# Side-chain changes in a minibinder designed against TsaE

A helix-borne phenylalanine, close to a methionine and two glutamates, distinguishes the binding site examined here on TsaE, a tRNA threonylcarbamoyladenosine biosynthesis protein from Gammaproteobacteria. Strands and loops complete the site. All structures and binding effects described below were predicted by computation, and none was measured.

Target sequence: MTASVRLAGESATQALGASLAANPAVAASSGMVVHLLGELGMGKTTLVRSYLQGLGWRGRVKSPTYTLIEPYEWAHYRVYHFDLYRLGSPEELEFMGIRDYLNADSLCFVEWPERGQGVLPAADLRLSLTPAHADESARDLRAEAFADGALPWVQALREWEDTPA

Starting 84-residue minibinder: MSRRRRRRLRRSDVLHFYSVLFYMFRQFGMSLAEKRENVELGKELLEEDPELAERVREAQDNPEAFEALIEFLREALERRRRQQ

Predicted complex (target, then binder):
Amino acid sequence: MTASVRLAGESATQALGASLAANPAVAASSGMVVHLLGELGMGKTTLVRSYLQGLGWRGRVKSPTYTLIEPYEWAHYRVYHFDLYRLGSPEELEFMGIRDYLNADSLCFVEWPERGQGVLPAADLRLSLTPAHADESARDLRAEAFADGALPWVQALREWEDTPA
Amino acid sequence: MSRRRRRRLRRSDVLHFYSVLFYMFRQFGMSLAEKRENVELGKELLEEDPELAERVREAQDNPEAFEALIEFLREALERRRRQQ
Repeated sequence: MTASVRLAGESATQALGASLAANPAVAASSGMVVHLLGELGMGKTTLVRSYLQGLGWRGRVKSPTYTLIEPYEWAHYRVYHFDLYRLGSPEELEFMGIRDYLNADSLCFVEWPERGQGVLPAADLRLSLTPAHADESARDLRAEAFADGALPWVQALREWEDTPA
Repeated sequence: MSRRRRRRLRRSDVLHFYSVLFYMFRQFGMSLAEKRENVELGKELLEEDPELAERVREAQDNPEAFEALIEFLREALERRRRQQ
């Protein structure tokens, strides 16, 4: 199951993250691994931040580029945001005990998932951000579900009406 | 009594600590075998001093404090290696 949407700019990416968090079926996501693909500056972190804030996270949302992982644990939520850009080798994830964070109670967002190939689990949902043609501030978001738990995300994207910038 | 100490580590604190250790391992060019050995020594260090994870989390936004903490961790791990 797939969906594609055009995001006119950063505000649209923020609005989408908030809309996903406001969708009860999406907000209930747990036990799921989300791969985020796209070059630097495509809005991956913005999407995660907006989603976390939409779920009620009130603390800082930090880029995990240097720490590899930023945890967000509050109430019943366990969300882990990985940025593997600086990962030395996939085996480092095993040494860090990544399996302890990949369970039925957690939602994991993984930027640069190819750096963890061989150890990082396969995506339940893949979100790909690419530049839009002829508009340097717009992005195309493609969503691909590989597990039943990801279907609400793709459905929400298919129903998402772009808010004019 | 127990050798068990003050407060139990949260998963997020342990994860941050390991992430900083691996940053350090990359900075010093460690091999995969060295990373495996040193991460186990780091786990032992954290069990003996659980507040270390909080110090790592607090230091990550202050470059001078972070660099000092990295050097402290490097020296502590090296000392533990020699005791084995």

In the starting model, binder helix 1 ran from target Pro71 and Tyr101 past Thr67 to Arg86 and Glu92. Helix 2 covered target Phe95, and helix 3 reached target Arg60 and Lys62. Each trial altered the template, meaning the best design up to that point, and was compared with it. All changes were made in the binder.

## Trial 1: R26M/K35T

Binder Arg26 (helix 1) and Lys35 (helix 2) both formed salt bridges with target Glu92. Arg26 also hydrogen-bonded to the target's Arg86 backbone, and Lys35 lay against Phe95. In this model, R26M/K35T appeared to leave the binder worse at binding the target, and it was discarded. No reliable complex emerged, plausibly because neither replacement could offset the charge of Glu92.

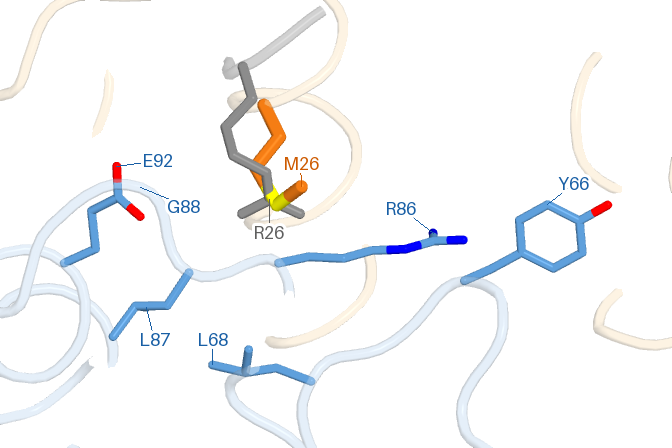
R26M near target Arg86 and Glu92, with the old side chain gray, the new one orange and target residues blue. The close-ups each come from a single predicted structure, whose polar contacts are dashed; a bond that most other predictions lack is treated as absent in the text.

## Trial 2: L15F/R57K

Binder Leu15 (helix 1) rested on target Ile69 and Tyr101, while Arg57 (helix 3) had no lasting partner. L15F/R57K was evaluated for its predicted effect on binding, and the call was neutral, so the template stood. Phe15 kept target Tyr101 but traded Ile69 for Asp100, apparently an even exchange. Lys57 remained unengaged.

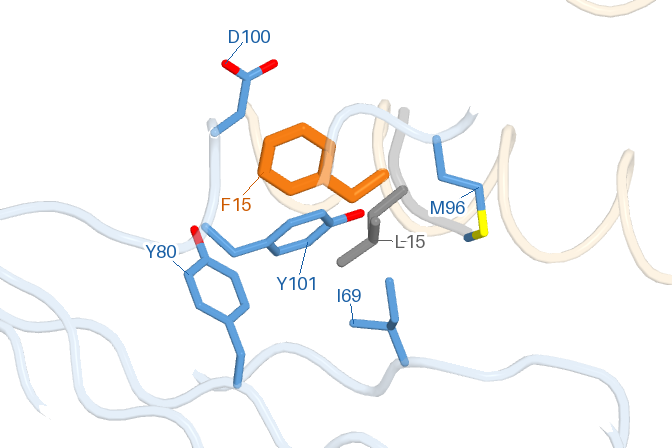
L15F with target Ile69, Asp100 and Tyr101.

## Trial 3: S19N/Q60M

Binder Ser19 (helix 1) touched target Thr67 and hydrogen-bonded to its backbone, and Gln60 (helix 3) grazed target Lys62 and Glu70. The S19N/Q60M variant seemed, in the prediction, to bind far more strongly and became the template. Asn19 stayed against target Thr67 and bonded to the backbone of Leu68 and Ile69, while Met60 found no stable contact. An amide can both donate and accept hydrogen bonds, which may have suited this exposed backbone, although neither change was tested alone. The gain came despite binder Arg26 losing its bonds to target Arg86 and Glu92.

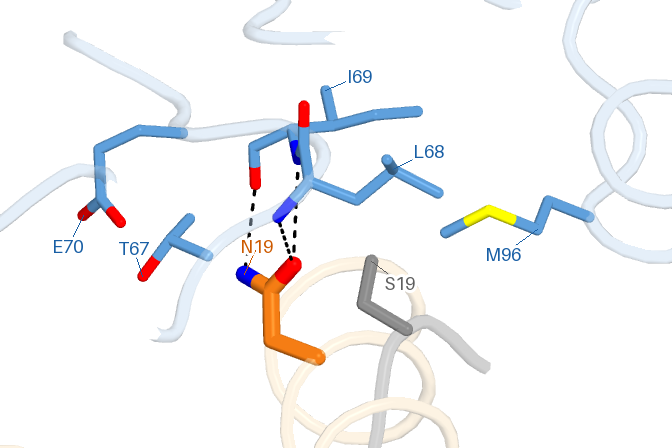
S19N with target Thr67, Leu68 and Ile69.

## Trial 4: S12R/L15V

In helix 1, binder Ser12 touched target Pro71, and Leu15 now sat among target Ile69, Pro71, Tyr80 and Tyr101. For the S12R/L15V variant, modelled binding probably persisted unchanged, and the template was retained. Arg12 still met target Pro71, and Val15 gave up only Tyr80, suggesting that a smaller aliphatic group sufficed.

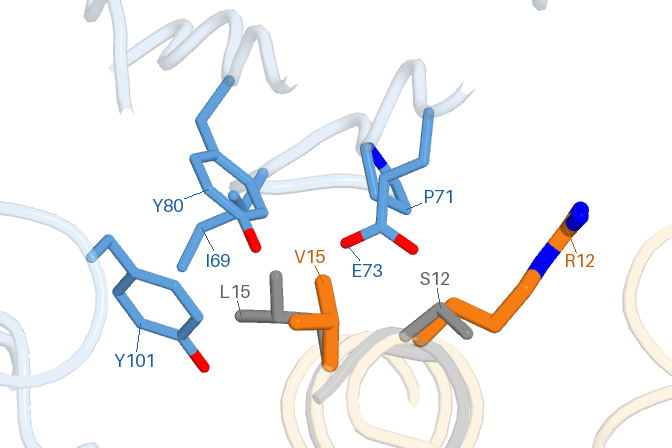
S12R/L15V with target Ile69, Pro71, Tyr80 and Tyr101.

## Trial 5: L15F/N19A/L32P

The binder was altered by L15F/N19A/L32P, affecting Leu15 beside target Ile69, Asn19 on the target backbone, and Leu32 (helix 2) on target Phe95. Its predicted grip was thereby greatly loosened, and the variant was dropped. It could not be placed on the target with confidence. Since Phe15 had been tolerated earlier, the loss of the amide or a helix-disrupting proline seemed likelier causes.

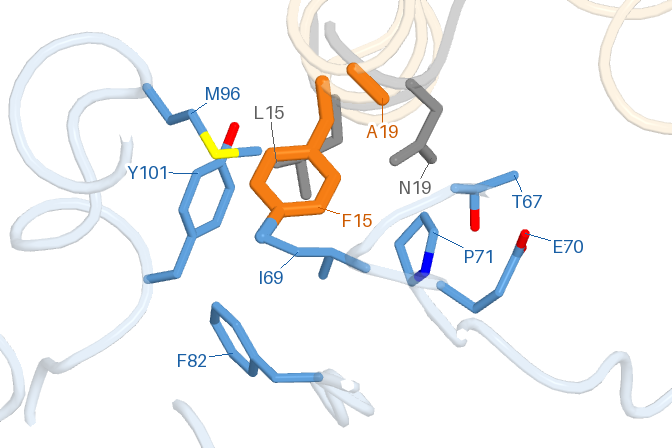
L15F/N19A with target Thr67, Ile69 and Tyr101.

## Trial 6: N19W/L32Y

Binder Asn19 bonded to the target's Leu68 and Ile69 backbone, and Leu32 leaned on target Phe95. In this model, N19W/L32Y appeared to leave the binder far worse at binding, and it was set aside. Trp19 bonded to the target's Tyr66 backbone and spread across Thr67, Leu68, Arg86, Leu87 and Met96, while Tyr32 lost Phe95. The indole may have forced a poorer seating, and its broader contact did not rescue the pair.

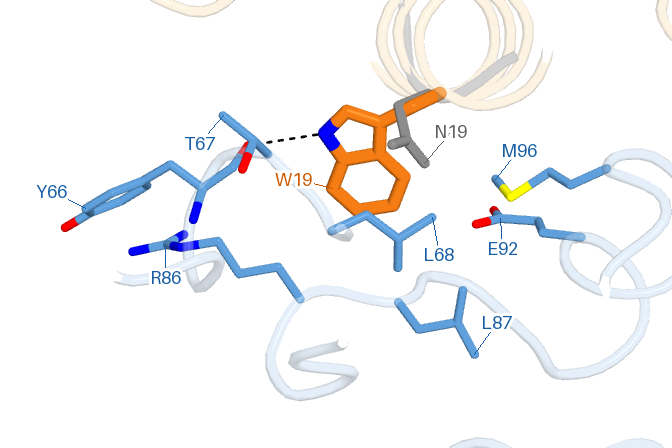
N19W, with the old binder laid onto the new pose, near target Tyr66, Leu68, Arg86 and Met96.

## Trial 7: L15Y/K35M

Binder Leu15 occupied the patch around target Ile69 and Tyr101, and Lys35 paired with target Glu92. L15Y/K35M was evaluated for its predicted effect on binding, and the call was strongly unfavorable, leaving the template in place. No dependable pose was obtained. A hydroxyl in a largely nonpolar patch, the missing positive charge, or both could have been responsible.

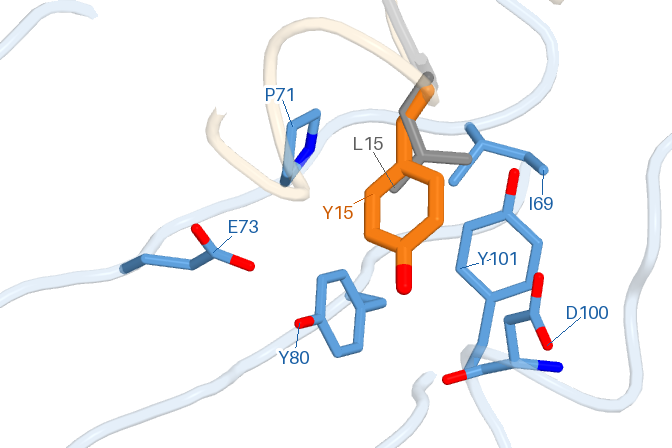
L15Y with target Ile69, Pro71, Tyr80 and Tyr101.

## Trial 8: S12R/Y18E/D61E

Binder Ser12 touched target Pro71, Tyr18 (helix 1) lay on target Met96, and Asp61 (helix 3) formed a salt bridge with target Arg60. The S12R/Y18E/D61E variant seemed, by calculation, to bind less strongly than the template and was not kept. Arg12 only brushed target Pro71 and Glu73, Glu18 stayed on Met96, and Glu61 lost the bridge, merely skimming Lys62. Both that loss and a carboxylate against methionine were plausible costs.

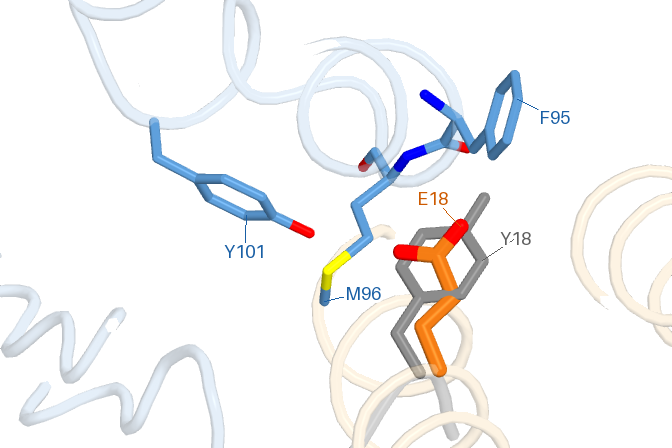
Y18E with target Phe95, Met96 and Tyr101.

## Trial 9: L15Y/K35R/R36S

Binder Leu15 contacted the target's Ile69 patch, Lys35 bridged to target Glu92, and Arg36 (helix 2) lay on target Phe95. For the L15Y/K35R/R36S variant, predicted binding probably deteriorated sharply, and it was rejected. The model gave no trustworthy arrangement, even with a positive charge preserved at position 35. Suspicion therefore fell on Tyr15, shared with trial 7, although the other changes may have contributed.

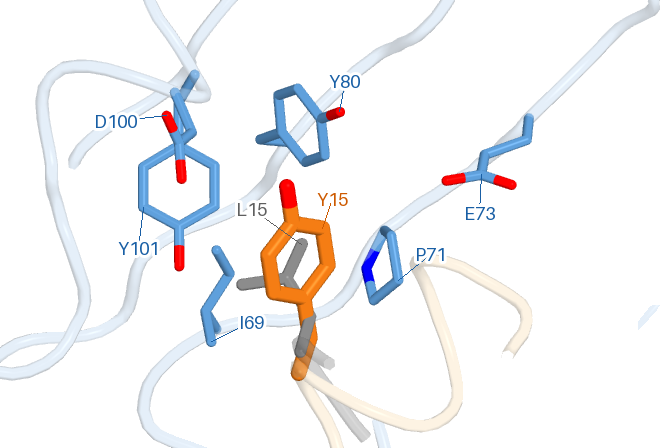
L15Y with target Ile69, Asp100 and Tyr101.

## Trial 10: F25W/F66M

The binder was altered by F25W/F66M, in helices 1 and 4, where neither phenylalanine had steadily touched the target. Its predicted grip was thereby greatly tightened, and this variant became the template. Trp25 settled on target Glu92 and Met96, which binder Phe22 relinquished, and binder Met66 reached target Tyr66. Binder Arg26 also regained its bridge to Glu92. Both new side chains probably extended the buried surface, but their contributions were not separated.

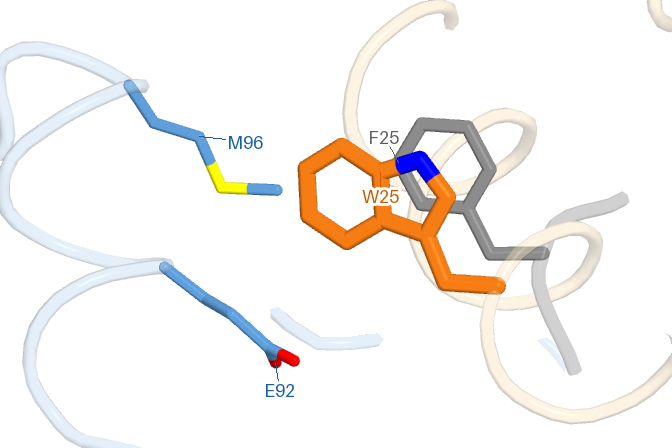
F25W with target Glu92 and Met96.

## Trial 11: L15V/H16Y

Binder Leu15 remained in the target's Ile69 patch, and neighboring His16 made only glancing contact with target Lys62, Glu70 and Pro71. In this model, L15V/H16Y appeared to leave the binder no better or worse at binding, and it was not adopted. Val15 again let go of target Tyr80, while Tyr16 bonded to Glu70 and rested on Pro71. Losses elsewhere, including the bridge from binder Arg26 to target Glu92, may have cancelled any benefit.

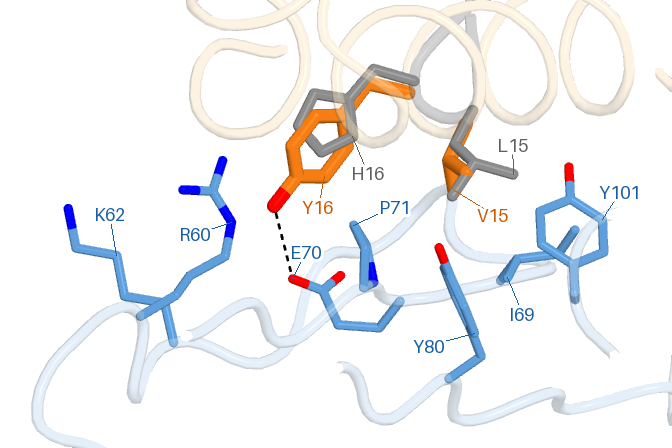
L15V/H16Y with target Ile69, Glu70, Pro71 and Tyr80.

## Trial 12: R5G/L9V/Y18E

Binder Arg5 and Leu9, in the N-terminal loop, had no persistent contacts, whereas Tyr18 covered target Met96. R5G/L9V/Y18E was evaluated for its predicted effect on binding, and the call was strongly unfavorable, so the template stood. Gly5 and Val9 stayed unengaged, and Glu18 left target Met96 to bond with Tyr101. Uncovering the methionine was a likely cost, though the contacts did not explain the size of the decline.

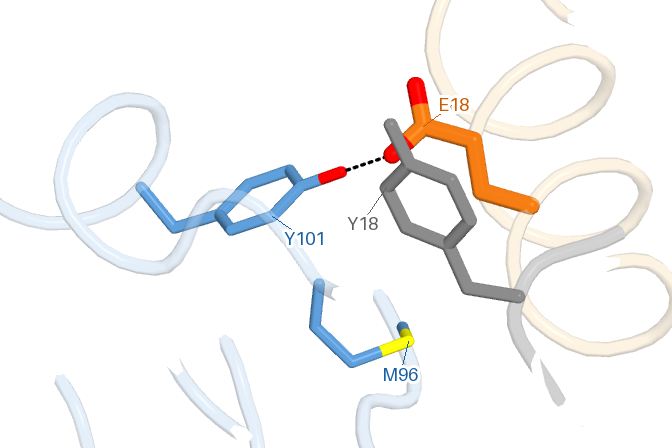
Y18E with target Met96 and Tyr101.

## Trial 13: H16Y/Y18E

Binder His16 lay loosely by target Glu70 and Pro71, and Tyr18 lay on target Met96. The H16Y/Y18E variant seemed, in the model, to bind less strongly than the template and was discarded. Tyr16 again bonded to target Glu70, and Glu18 touched Met96 and bonded to Tyr101, while binder Trp25 slid from Met96 to Phe95. Tyr16 had been tolerated in trial 11, so glutamate was probably a poor substitute for the ring at position 18.

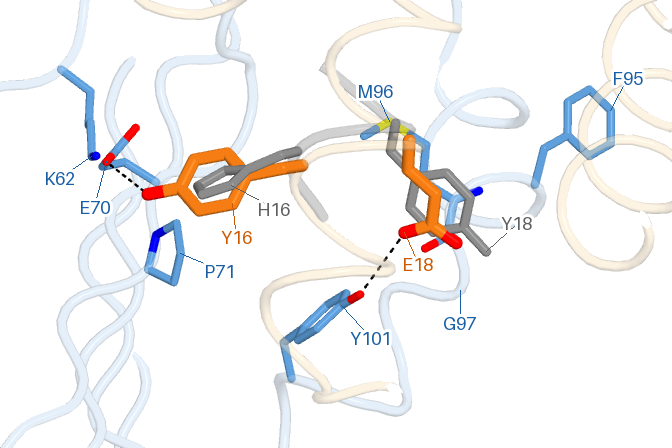
H16Y/Y18E with target Glu70, Pro71, Met96 and Tyr101.

## Trial 14: S12L/L15V/Y23V

Along helix 1, binder Ser12 now scarcely reached target Pro71, Leu15 sat in the Ile69 patch, and Tyr23 rested on target Tyr66. For the S12L/L15V/Y23V variant, predicted binding probably improved, and it became the template. Leu12 lay against target Pro71 and Glu73, Val15 kept Ile69, Pro71 and Tyr101, and Val23 only grazed Tyr66. Because Val15 had appeared in neutral variants, leucine covering the nonpolar proline ring was a plausible, though unisolated, source of the gain.

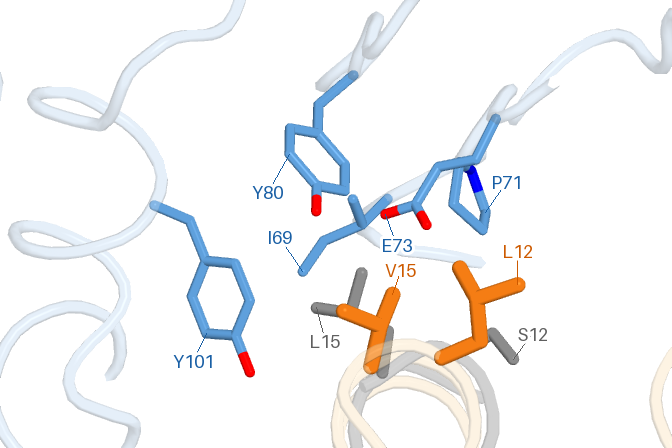
S12L/L15V with target Ile69, Pro71, Glu73 and Tyr101.

## Trial 15: N19Q/F22E

The binder was altered by N19Q/F22E, replacing the backbone-bonding Asn19 and Phe22 (helix 1), which nestled among target Thr67, Leu68, Arg86 and Leu87. Its predicted grip was thereby greatly loosened, and the variant was dropped. Gln19 bonded to target Glu70 and the Ile69 backbone. Glu22 took over the Leu68 backbone bond but lost Arg86 and Leu87, and binder Trp25 left target Glu92 and Met96. A charge among the leucines and a longer amide may both have fitted poorly.

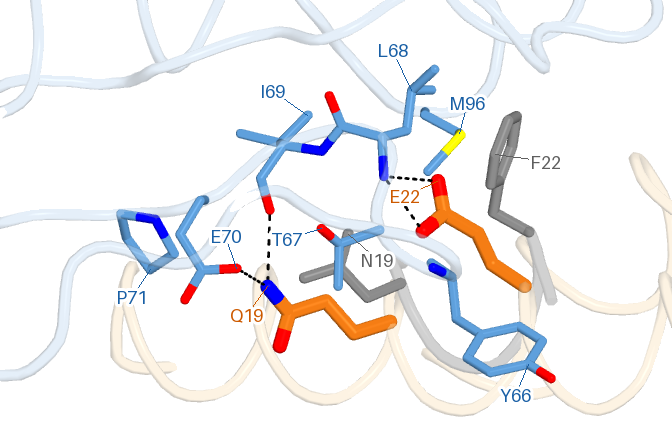
N19Q/F22E with target Thr67, Leu68, Ile69 and Glu70.

## Trial 16: K35I/D61N

Binder Lys35 touched target Phe95 and bridged to Glu92, and Asp61 bridged to target Arg60 and Lys62. In this model, K35I/D61N appeared to leave the binder worse at binding, and it was not kept. Ile35 still touched target Glu92 and Phe95, and Asn61 hydrogen-bonded to Arg60. Contact thus survived without charge pairing, suggesting that charge mattered at one or both positions.

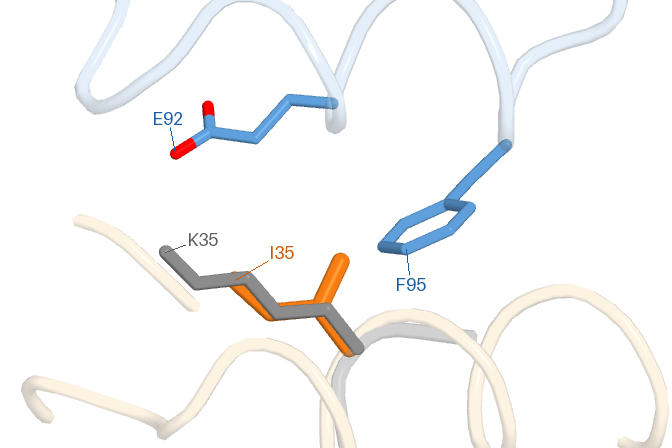
K35I with target Glu92 and Phe95.

## Trial 17: V15P/F22Y/R26E

Binder Val15 sat in the target's Ile69 patch, Phe22 met target Leu68 and Leu87, and Arg26 engaged target Arg86 and Glu92. V15P/F22Y/R26E was evaluated for its predicted effect on binding, and the call was strongly unfavorable, so the template stood. Pro15 kept the same partners, Tyr22 shifted toward target Met96 and bonded to Glu92, and Glu26 formed a salt bridge with Arg86. Helix strain from proline, the displaced ring or an acid near Glu92 could each have outweighed the new bonds.

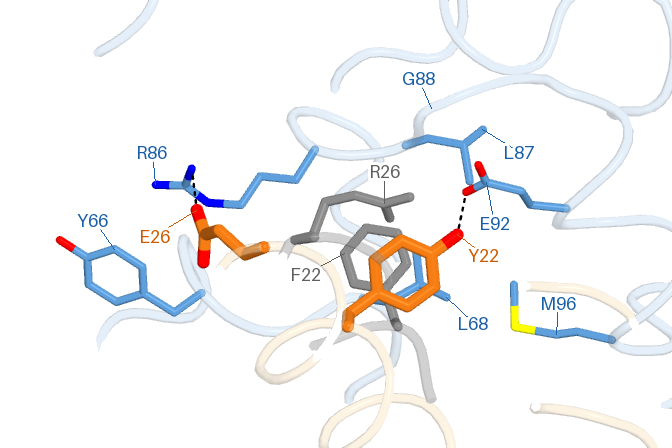
F22Y/R26E with target Leu68, Arg86, Glu92 and Met96.

## Final design and preferences of the site

The best design came from trial 14 and carried S12L/L15V/S19N/Y23V/F25W/Q60M/F66M. It was predicted to bind far better than the starting design, with a confidently modelled interface.

Final sequence: MSRRRRRRLRRLDVVHFYNVLFVMWRQFGMSLAEKRENVELGKELLEEDPELAERVREAMDNPEAMEALIEFLREALERRRRQQ

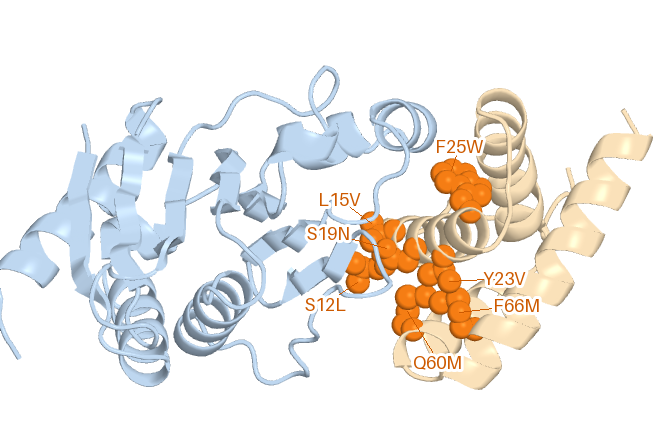
The final complex, with the target pale blue, the binder pale orange and side chains differing from the start as orange spheres.

Changes were always combined, so preferences at single positions remained inferences. On binder helix 1, the predictions favored leucine at 12 over target Pro71, leucine or valine at 15 against Ile69 and Tyr101, and asparagine at 19 for the Leu68 and Ile69 backbone. They also favored aromatic side chains: tyrosine at 18 and tryptophan at 25 around target Met96, and phenylalanine at 22 against Leu68 and Leu87. Binder Leu32, Arg36 and Val39 covered target Phe95. The preferred charges were binder Arg26 and Lys35 facing target Glu92, and Asp61 facing Arg60 and Lys62.

The predictions disfavored variants that removed those charges, put glutamate at 18 or 22, introduced tyrosine at 15 or proline into a helix, or replaced Asn19 with alanine, glutamine or tryptophan. Overall, they favored compact backbone hydrogen bonding surrounded by nonpolar packing and matched charges, and did not reward new polar contacts gained at the expense of these.